# How Single Changes Reshape a Nanobody's Grip on a PqqD Family Protein

The target is a PqqD family protein from Actinomycetes, and the sequence below may be one domain of it. The binder is a nanobody, a single antibody domain that reaches its target mainly through three loops, CDR1, CDR2 and CDR3. Every structure and every outcome here is computed, not measured, so each binding effect is a prediction drawn from a model.

Target sequence: MTMPYKLGQQFKFTQTEGGGVLLDLTKGEYWQLNELGALLVDRLSGGGLPRDVVEELAAAYPDSADRVDGDVRRLLDQLMGIGAIDHE

Starting binder sequence: QVQLVESGGGLVQAGGSLRLSCAASGRTSSIDAIGWFRQAPGKEREFVAAIIWSVDLTYYADSVKGRFTISRDNAKNTVYLQMNSLKPEDTAVYYCAAAGKGDSGYISKFSFDYWGQGTQVTVSS

A model of the two together, with the target as the first chain:
Amino acid sequence: MTMPYKLGQQFKFTQTEGGGVLLDLTKGEYWQLNELGALLVDRLSGGGLPRDVVEELAAAYPDSADRVDGDVRRLLDQLMGIGAIDHE
Amino acid sequence: QVQLVESGGGLVQAGGSLRLSCAASGRTSSIDAIGWFRQAPGKEREFVAAIIWSVDLTYYADSVKGRFTISRDNAKNTVYLQMNSLKPEDTAVYYCAAAGKGDSGYISKFSFDYWGQGTQVTVSS
């Protein structure tokens, strides 16, 4: 059974018109996300799986469909590396 | 390089108001955000509020929401923190800090790398 992802306790995520912002409340750092990054954070923090996000993105952005899996994997690694997204 | 100077601190009774200013000079065209942080004696520095103008957002720590307002003078390199309904717990040295522009891509990191010297705010009961 795959464990859900969740937003790290010290982070606050805000969606914007062009993407999103993650604010690290303890370190005073912030991160700007493009539309794809913001979608990933929203879906994973709501209990979605990376595979489902890949399928959604491939359907929404057909021009990029052949790169979606790799881009999602890379972005997930970056988010986990900074502690913004964790596995339970 | 960027230089930041805070002003507007002082002594005020609980329930009162103060307005802090953060004036930026130097290479200010590279700044994307100004944040306010505070540190009380014997405590770790904590986030208070930030304004990020590339995405037109403001953020507040939960302890100050509804009482503090961060704003930017659109004609100047100055950011303000309006502090209303002040409590003794708000007593601290207040620092402004600036974050520069980050990388492009799916996710870009911005760090508050430039800091002012701080201004003391003391709220008496």
């Amino acid at each position: 059974m795959t464990m859900p992802y969740k937003l790290g306790q010290q982070f606050k995520f805000t969606q914007t018109e062009g993407g999103g912002v993650l604010l690290d409340l303890t370190k005073g750092e912030y991160w700007q996300l493009n539309e794809l990054g913001a979608l990933l954070v929203d879906r994973l923090s709501g209990g979605g799986l990376p595979r489902d996000v890949v399928e959604e993105l491939a359907a929404a952005y057909p021009d990029s469909a052949d790169r979606v899996d790799g881009d999602v994997r890379r972005l997930l690694d970056q988010l986990m590396g900074i502690g913004a997204i964790d596995h339970e | 390089q960027v230089q930041l100077v805070e002003s507007g601190g002082g002594l005020v009774q609980a329930g009162g108001s103060l307005r802090l200013s953060c004036a930026a000079s130097g290479r200010t065209s590279s700044i994307d955000a100004i944040g306010w942080f505070r540190q009380a004696p014997g405590k770790e520095r904590e986030f208070v509020a930030a304004i990020i103008w590339s995405v037109d957002l403001t953020y507040y720590a939960d302890s100050v929401k509804g009482r503090f307002t961060i704003s930017r003078d659109n004609a100047k390199n100055t950011v303000y923190l309006q502090m209303n309904s002040l409590k003794p717990e708000d007593t601290a040295v207040y620092y402004c800090a600036a974050a520069g522009k980050g990388d492009s891509g799916y996710i870009s990191k911005f760090s508050f790398d430039y800091w002012g010297q701080g201004t003391q705010v003391t709220v008496s009961s």

Numbering runs straight along each chain as shown, so binder positions do not follow an antibody numbering scheme.

The site on the target has two characters. One is a run of strand, from G28 to L33, with Y30 near its middle and the charged E29 beside it; neighboring strands add K12, T14, V21 and L23. The other is a greasy helix face with L75, Q78, L79 and I82. In the starting model, binder CDR3 lies along the strand, and the backbones of Y106, S108 and F110 hydrogen-bond with the backbones of target N34, Q32 and Y30. Binder I107 sits between strand and helix, K109 pairs with E29, and CDR2 covers Y30 and the neighboring strands. CDR1 adds D32, which hydrogen-bonds to Y30 and Q32.

Each mutant below carries one change and is compared with the parent, the best design up to that point. A change is carried forward only when its mutant becomes the new parent. Before reading each outcome, try to guess it from the chemistry.

1. The first mutant is I52L, in CDR2. In the parent, I52 rests its side chain against target Y30. Status of I52L: predicted affinity is about the same as the parent's, so the parent stays. In the model, L52 still covers Y30 and also reaches V21. Leucine and isoleucine are equally large and equally greasy, which probably explains why the swap costs little. The additional contact brings no clear predicted gain.

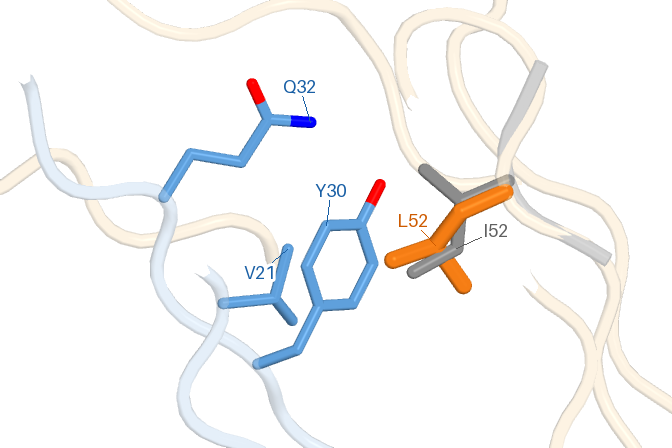
Close-up of I52L, with the old side chain in gray, the new one in orange and target residues V21, Y30 and Q32 in blue. Throughout, dashed lines are the polar contacts of just the one model drawn; the text counts only contacts that most of the models share.

2. Next comes G105L, in CDR3. G105 has no side chain, and in the parent it makes only a marginal contact with target N34. Carrying G105L, the binder is predicted to be impaired in binding relative to the parent, and the change is dropped. The model gives no trustworthy placement for L105, so there are no new contacts to read. A likely reason is size: leucine puts bulk where the parent has almost none, and the loop may not accommodate it.

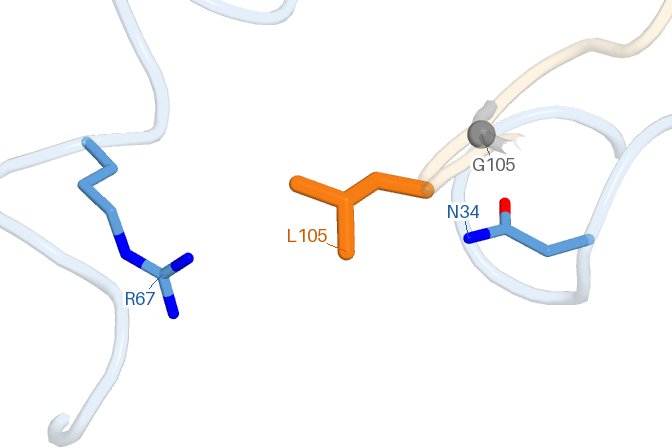
Close-up of G105L, with target residues N34 and R67 drawn.

3. The third mutant is S108P, in the middle of CDR3. In the parent, S108 meets the target through its backbone, which hydrogen-bonds with the backbone of Q32. Here is the call for S108P: predicted binding is up, and this mutant becomes the new parent. P108 keeps the backbone bond to Q32. Around it, Y106 gives up N34 and L36 but gains R74 and Q78, while I107 gains L79. Proline's ring restricts the backbone, so one plausible reason is that it helps hold the loop in a shape that suits the strand.

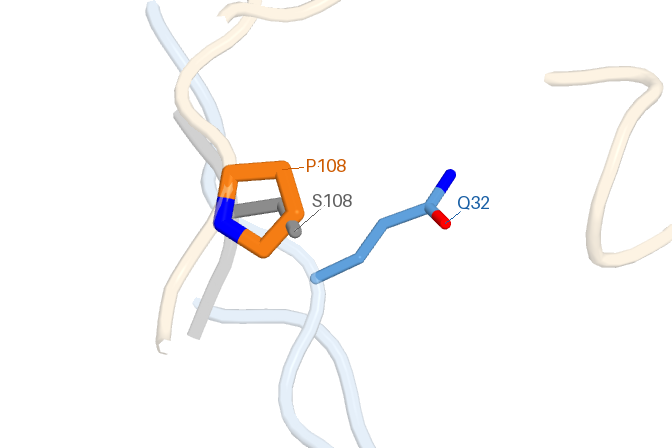
Close-up of S108P, with target residue Q32 drawn.

4. Now K109M, also in CDR3. In the parent, K109 forms a salt bridge with target E29 and lies against both E29 and W31. Status of K109M: affinity is predicted to diminish versus the parent, which stays in place. M109 still lies against W31 but no longer touches E29. Elsewhere, Y106 loses Q78 and I107 loses I82. Methionine is flexible and of similar length but carries no charge, so the missing attraction to E29 is the likeliest cost.

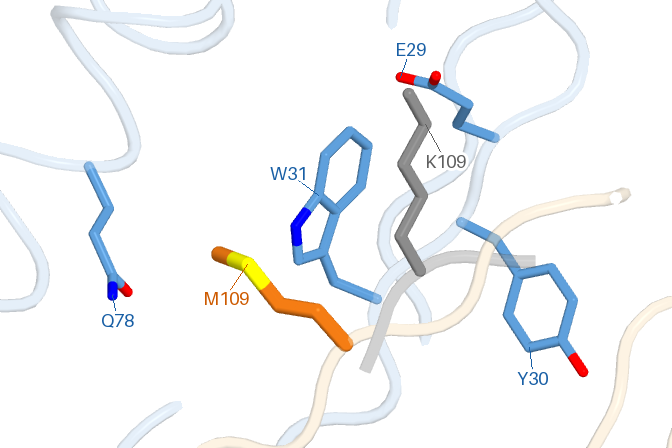
Close-up of K109M, with target residues E29, Y30, W31 and Q78 drawn.

5. A99L sits early in CDR3. In the parent, the small A99 tucks against the ring of target Y30. Carrying A99L, the binder is predicted to be badly impaired relative to the parent, a large drop, and the change is not kept. The model no longer settles on a reliable arrangement, so no contacts can be listed for L99. Leucine is much bulkier than alanine, and crowding near Y30 is a reasonable inference, though the model cannot show it directly.

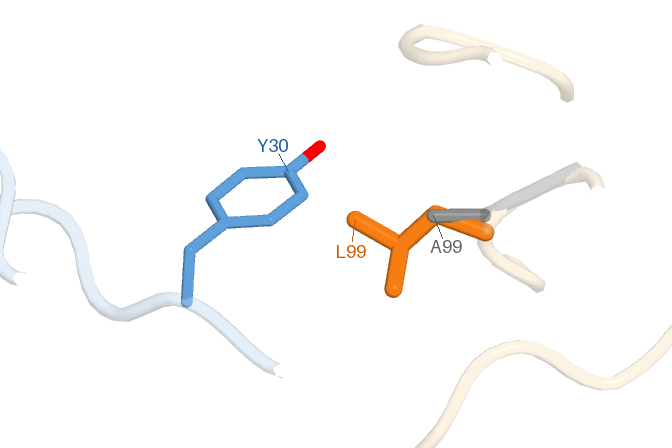
Close-up of A99L laid onto the earlier design's pose, with target residue Y30 drawn.

6. K109R returns to the position facing E29, this time keeping the positive charge. As before, the parent's K109 bridges to E29 and lies against E29 and W31. Here is the call for K109R: predicted binding is down, and the parent remains. Yet R109 keeps the salt bridge and the contact with W31, losing only its packing against E29, while binder S111 gains a hydrogen bond to E29. These contacts do not explain the loss. They do suggest that a positive charge is not enough by itself here.

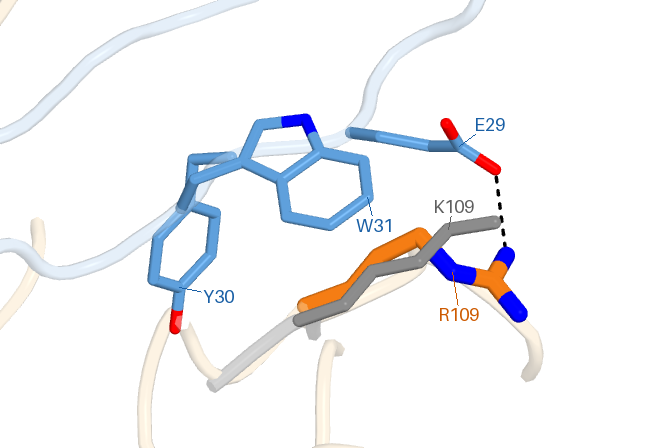
Close-up of K109R, with target residues E29, Y30 and W31 drawn.

7. Y106F is in the part of CDR3 that faces the target's helix. In the current parent, Y106 hydrogen-bonds to R74 and lies against R74, L75 and Q78. Status of Y106F: affinity is predicted to be about equal to the parent's, and the parent is retained. F106 still covers L75 and Q78 but loses R74, and in CDR2 Y59 lets go of T14 and V21. Phenylalanine is tyrosine without the hydroxyl, so the result hints that the polar contact with R74 contributes little overall.

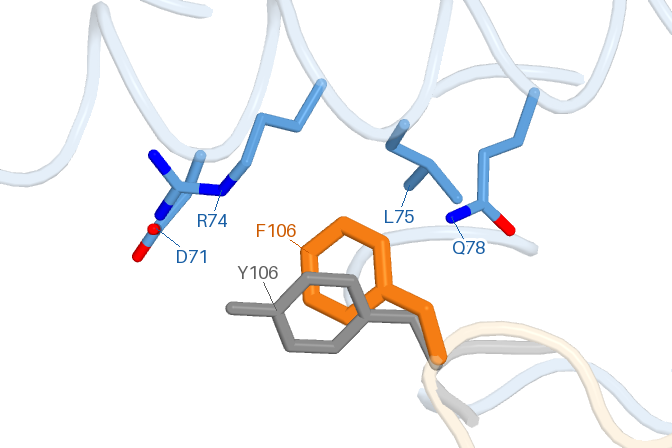
Close-up of Y106F, with target residues D71, R74, L75 and Q78 drawn.

8. F110L is further along CDR3. In the parent, F110 hydrogen-bonds with Y30 backbone to backbone, and its ring lies over Y30 and Q32. Carrying F110L, the binder is predicted to be severely impaired relative to the parent, so F110 stays. No dependable pose emerges for the mutant, and L110's contacts are unknown. Leucine is greasy but smaller and not aromatic. The likely inference is that the flat ring matters here, beyond simple greasiness.

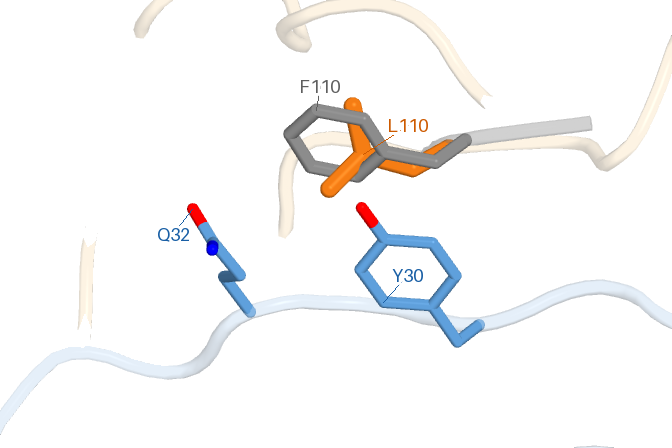
Close-up of F110L, with target residues Y30 and Q32 drawn.

9. Y59F is in CDR2, over the neighboring strands. In the parent, Y59 lies against K12, T14, V21 and L23, and its side chain hydrogen-bonds to T14 and to the backbone of V21. Here is the call for Y59F: predicted binding is flat, and the parent is unchanged. F59 keeps all four packing contacts and loses both hydrogen bonds. The ring's broad, greasy surface probably does most of the work, with the hydroxyl adding little net benefit.

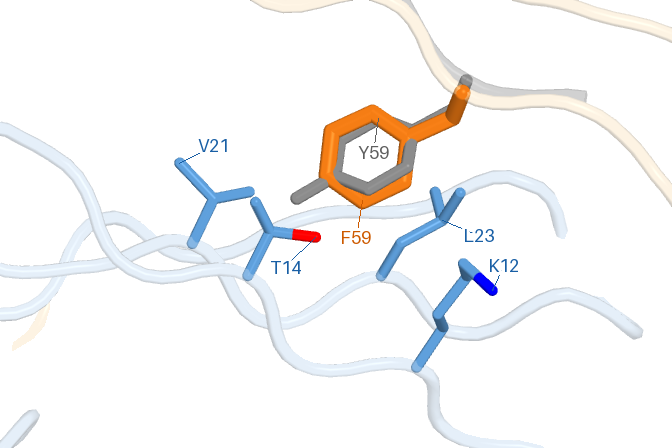
Close-up of Y59F, with target residues K12, T14, V21 and L23 drawn.

10. Y106K comes back to the helix-facing position with a very different side chain. The parent's Y106 hydrogen-bonds to R74 and covers R74, L75 and Q78. Status of Y106K: affinity is predicted to improve over the parent, and this mutant becomes the new parent. The contacts do not explain why. K106 keeps none of the tyrosine's listed contacts, and its positive charge sits near the like charge of R74, which should be mildly unfavorable. The safest reading is that the aromatic ring is dispensable at this spot.

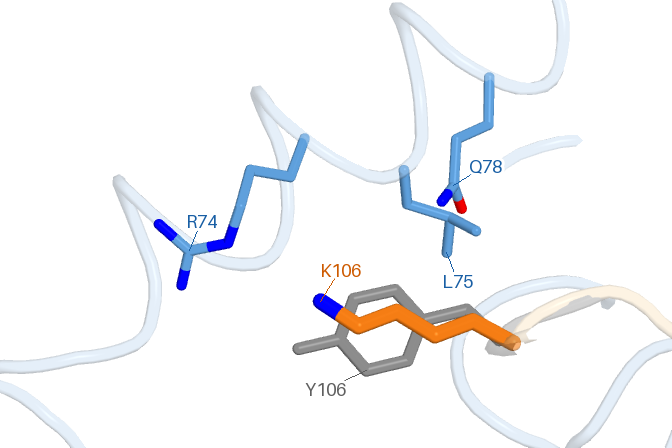
Close-up of Y106K, with target residues R74, L75 and Q78 drawn.

11. I52V revisits CDR2, where the parent's I52 lies against Y30. Carrying I52V, the binder is predicted to be impaired relative to the parent, and I52 is kept. V52 still touches Y30, so the list of contacts looks the same. Valine is one carbon smaller than isoleucine, and it probably fills the space against the Y30 ring less well. That fits the earlier leucine mutant, which kept the full size and held its ground.

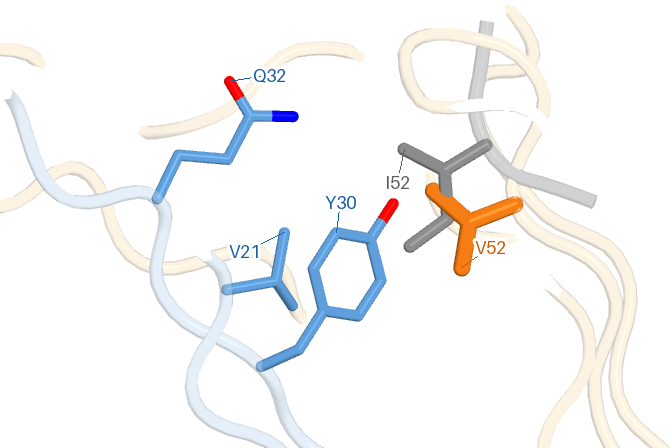
Close-up of I52V, with target residues V21, Y30 and Q32 drawn.

12. P108L replaces the proline that the parent now carries in CDR3. P108 hydrogen-bonds through its backbone with the backbone of Q32. Here is the call for P108L: predicted binding is down, and P108 stays. L108 preserves the backbone bond, and V55 in CDR2 even gains contact with V21, so the contacts alone do not account for the loss. Leucine does lack proline's ring, and a less restrained loop is a plausible cause.

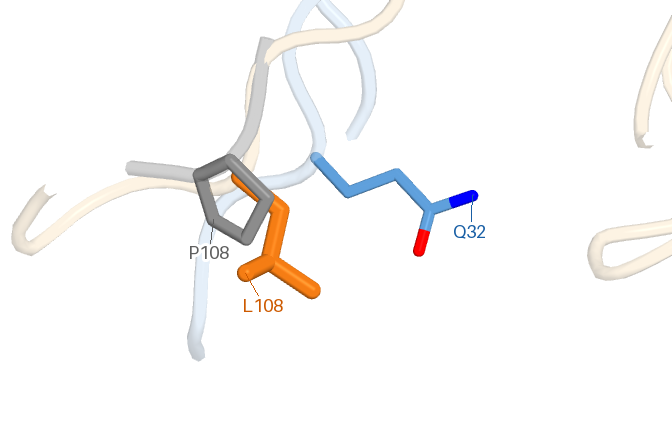
Close-up of P108L, with target residue Q32 drawn.

13. F112Y lies near the end of CDR3. In the parent, F112 rests against target G28 and Y30. Status of F112Y: affinity is predicted to improve greatly over the parent, and this mutant becomes the new parent. Y112 still lies against G28, and its side chain now hydrogen-bonds to the G28 backbone, though it leaves Y30. Nearby, F47 gains G28, V55 gains V21 and S111 gains a hydrogen bond to E29, while A99 loses Y30. Keeping the ring while adding a polar hydroxyl is the likely advantage.

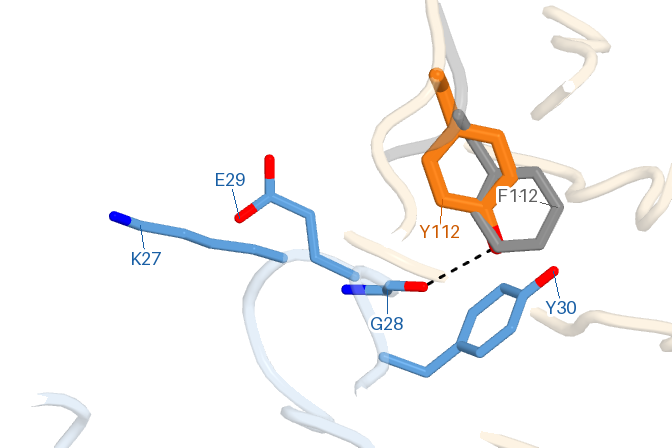
Close-up of F112Y, with target residues K27, G28, E29 and Y30 drawn.

14. Y112D tests the same position with a small, negatively charged side chain. The parent's Y112 lies against G28 and hydrogen-bonds to its backbone. Carrying Y112D, the binder is predicted to be drastically impaired relative to the parent, and Y112 is kept. The model has no confident placement for D112. Aspartate is polar but has no ring to cover G28, so losing that aromatic surface is the probable cause.

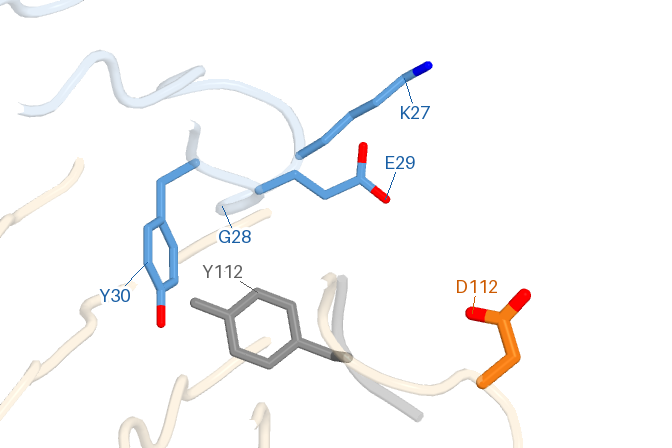
Close-up of Y112D laid onto the earlier design's pose, with target residues K27, G28, E29 and Y30 drawn.

15. Y112R puts a long, positively charged side chain in the same place, again giving up Y112's packing and hydrogen bond at G28. Here is the call for Y112R: predicted binding is down, and by a large margin, so the parent holds. Once more there is no reliable pose to inspect. Since opposite charges both fail here, the sign of the charge is unlikely to be the issue. The loss of the aromatic ring fits both results.

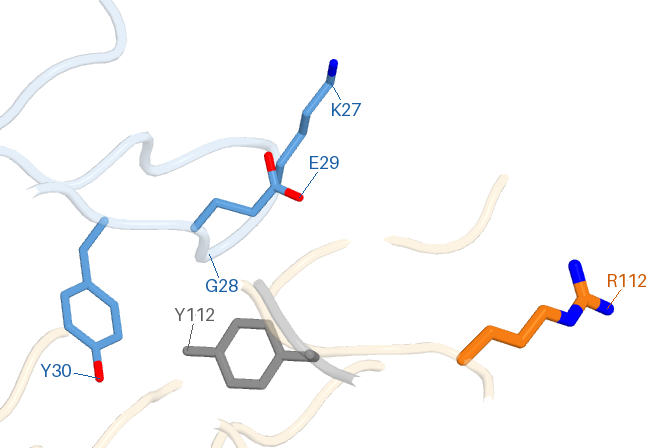
Close-up of Y112R laid onto the earlier design's pose, with target residues K27, G28, E29 and Y30 drawn.

16. D32I is in CDR1. In the parent, D32 hydrogen-bonds to target Y30. Status of D32I: affinity is predicted to diminish severely versus the parent, and D32 stays. I32 only grazes Y30. Other contacts shift as well: S54 loses its hydrogen bond to Q32, F110 loses Q32, and Y59 trades V21 for L25. Isoleucine cannot form a side-chain hydrogen bond, so the lost polar link to Y30 is a likely part of the reason.

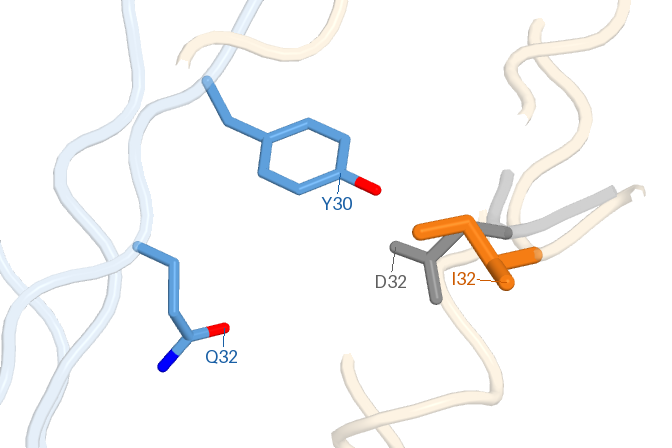
Close-up of D32I, with target residues Y30 and Q32 drawn.

The overall best design is therefore the parent that came out of F112Y. It carries three changes from the start, S108P, Y106K and F112Y, and its predicted binding is far better than the starting design's.

Final binder sequence: QVQLVESGGGLVQAGGSLRLSCAASGRTSSIDAIGWFRQAPGKEREFVAAIIWSVDLTYYADSVKGRFTISRDNAKNTVYLQMNSLKPEDTAVYYCAAAGKGDSGKIPKFSYDYWGQGTQVTVSS

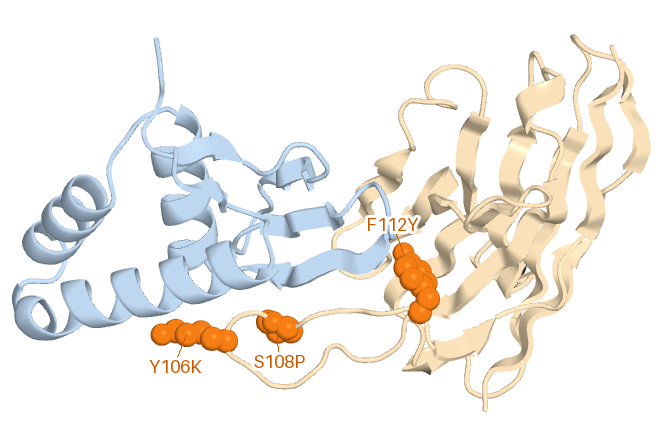
The whole final complex, with the target in pale blue, the binder in pale orange and the side chains that differ from the start as orange spheres.

What does this target want from a binder? The predictions favor a CDR3 that runs along the G28 to L33 strand. At 110 they favor phenylalanine over Y30 and Q32, as leucine there is heavily penalized. At 112 they favor tyrosine, an aromatic ring with a hydroxyl that can reach the G28 backbone. Phenylalanine is clearly weaker there, and aspartate and arginine fare far worse. At 108 proline is preferred to both serine and leucine, although all three keep the backbone bond to Q32.

Facing E29, position 109 favors lysine: methionine loses the charge, and arginine keeps it but still falls short, for reasons the contacts leave open. Position 32 favors aspartate, which can hydrogen-bond to Y30, over greasy isoleucine. Position 52 wants a greasy side chain with the full size of isoleucine or leucine, while valine appears too small. Position 59 accepts tyrosine or phenylalanine about equally, which points to the ring. Position 106 tolerates phenylalanine and favors lysine, but with no clear reason, so that preference is best treated as an observation and not a rule.

The predictions also advise against leucine at 99 and 105, where the parent has small residues. More broadly, they caution against trading an aromatic ring on the strand for a smaller or charged side chain, and against judging a change by its contacts alone.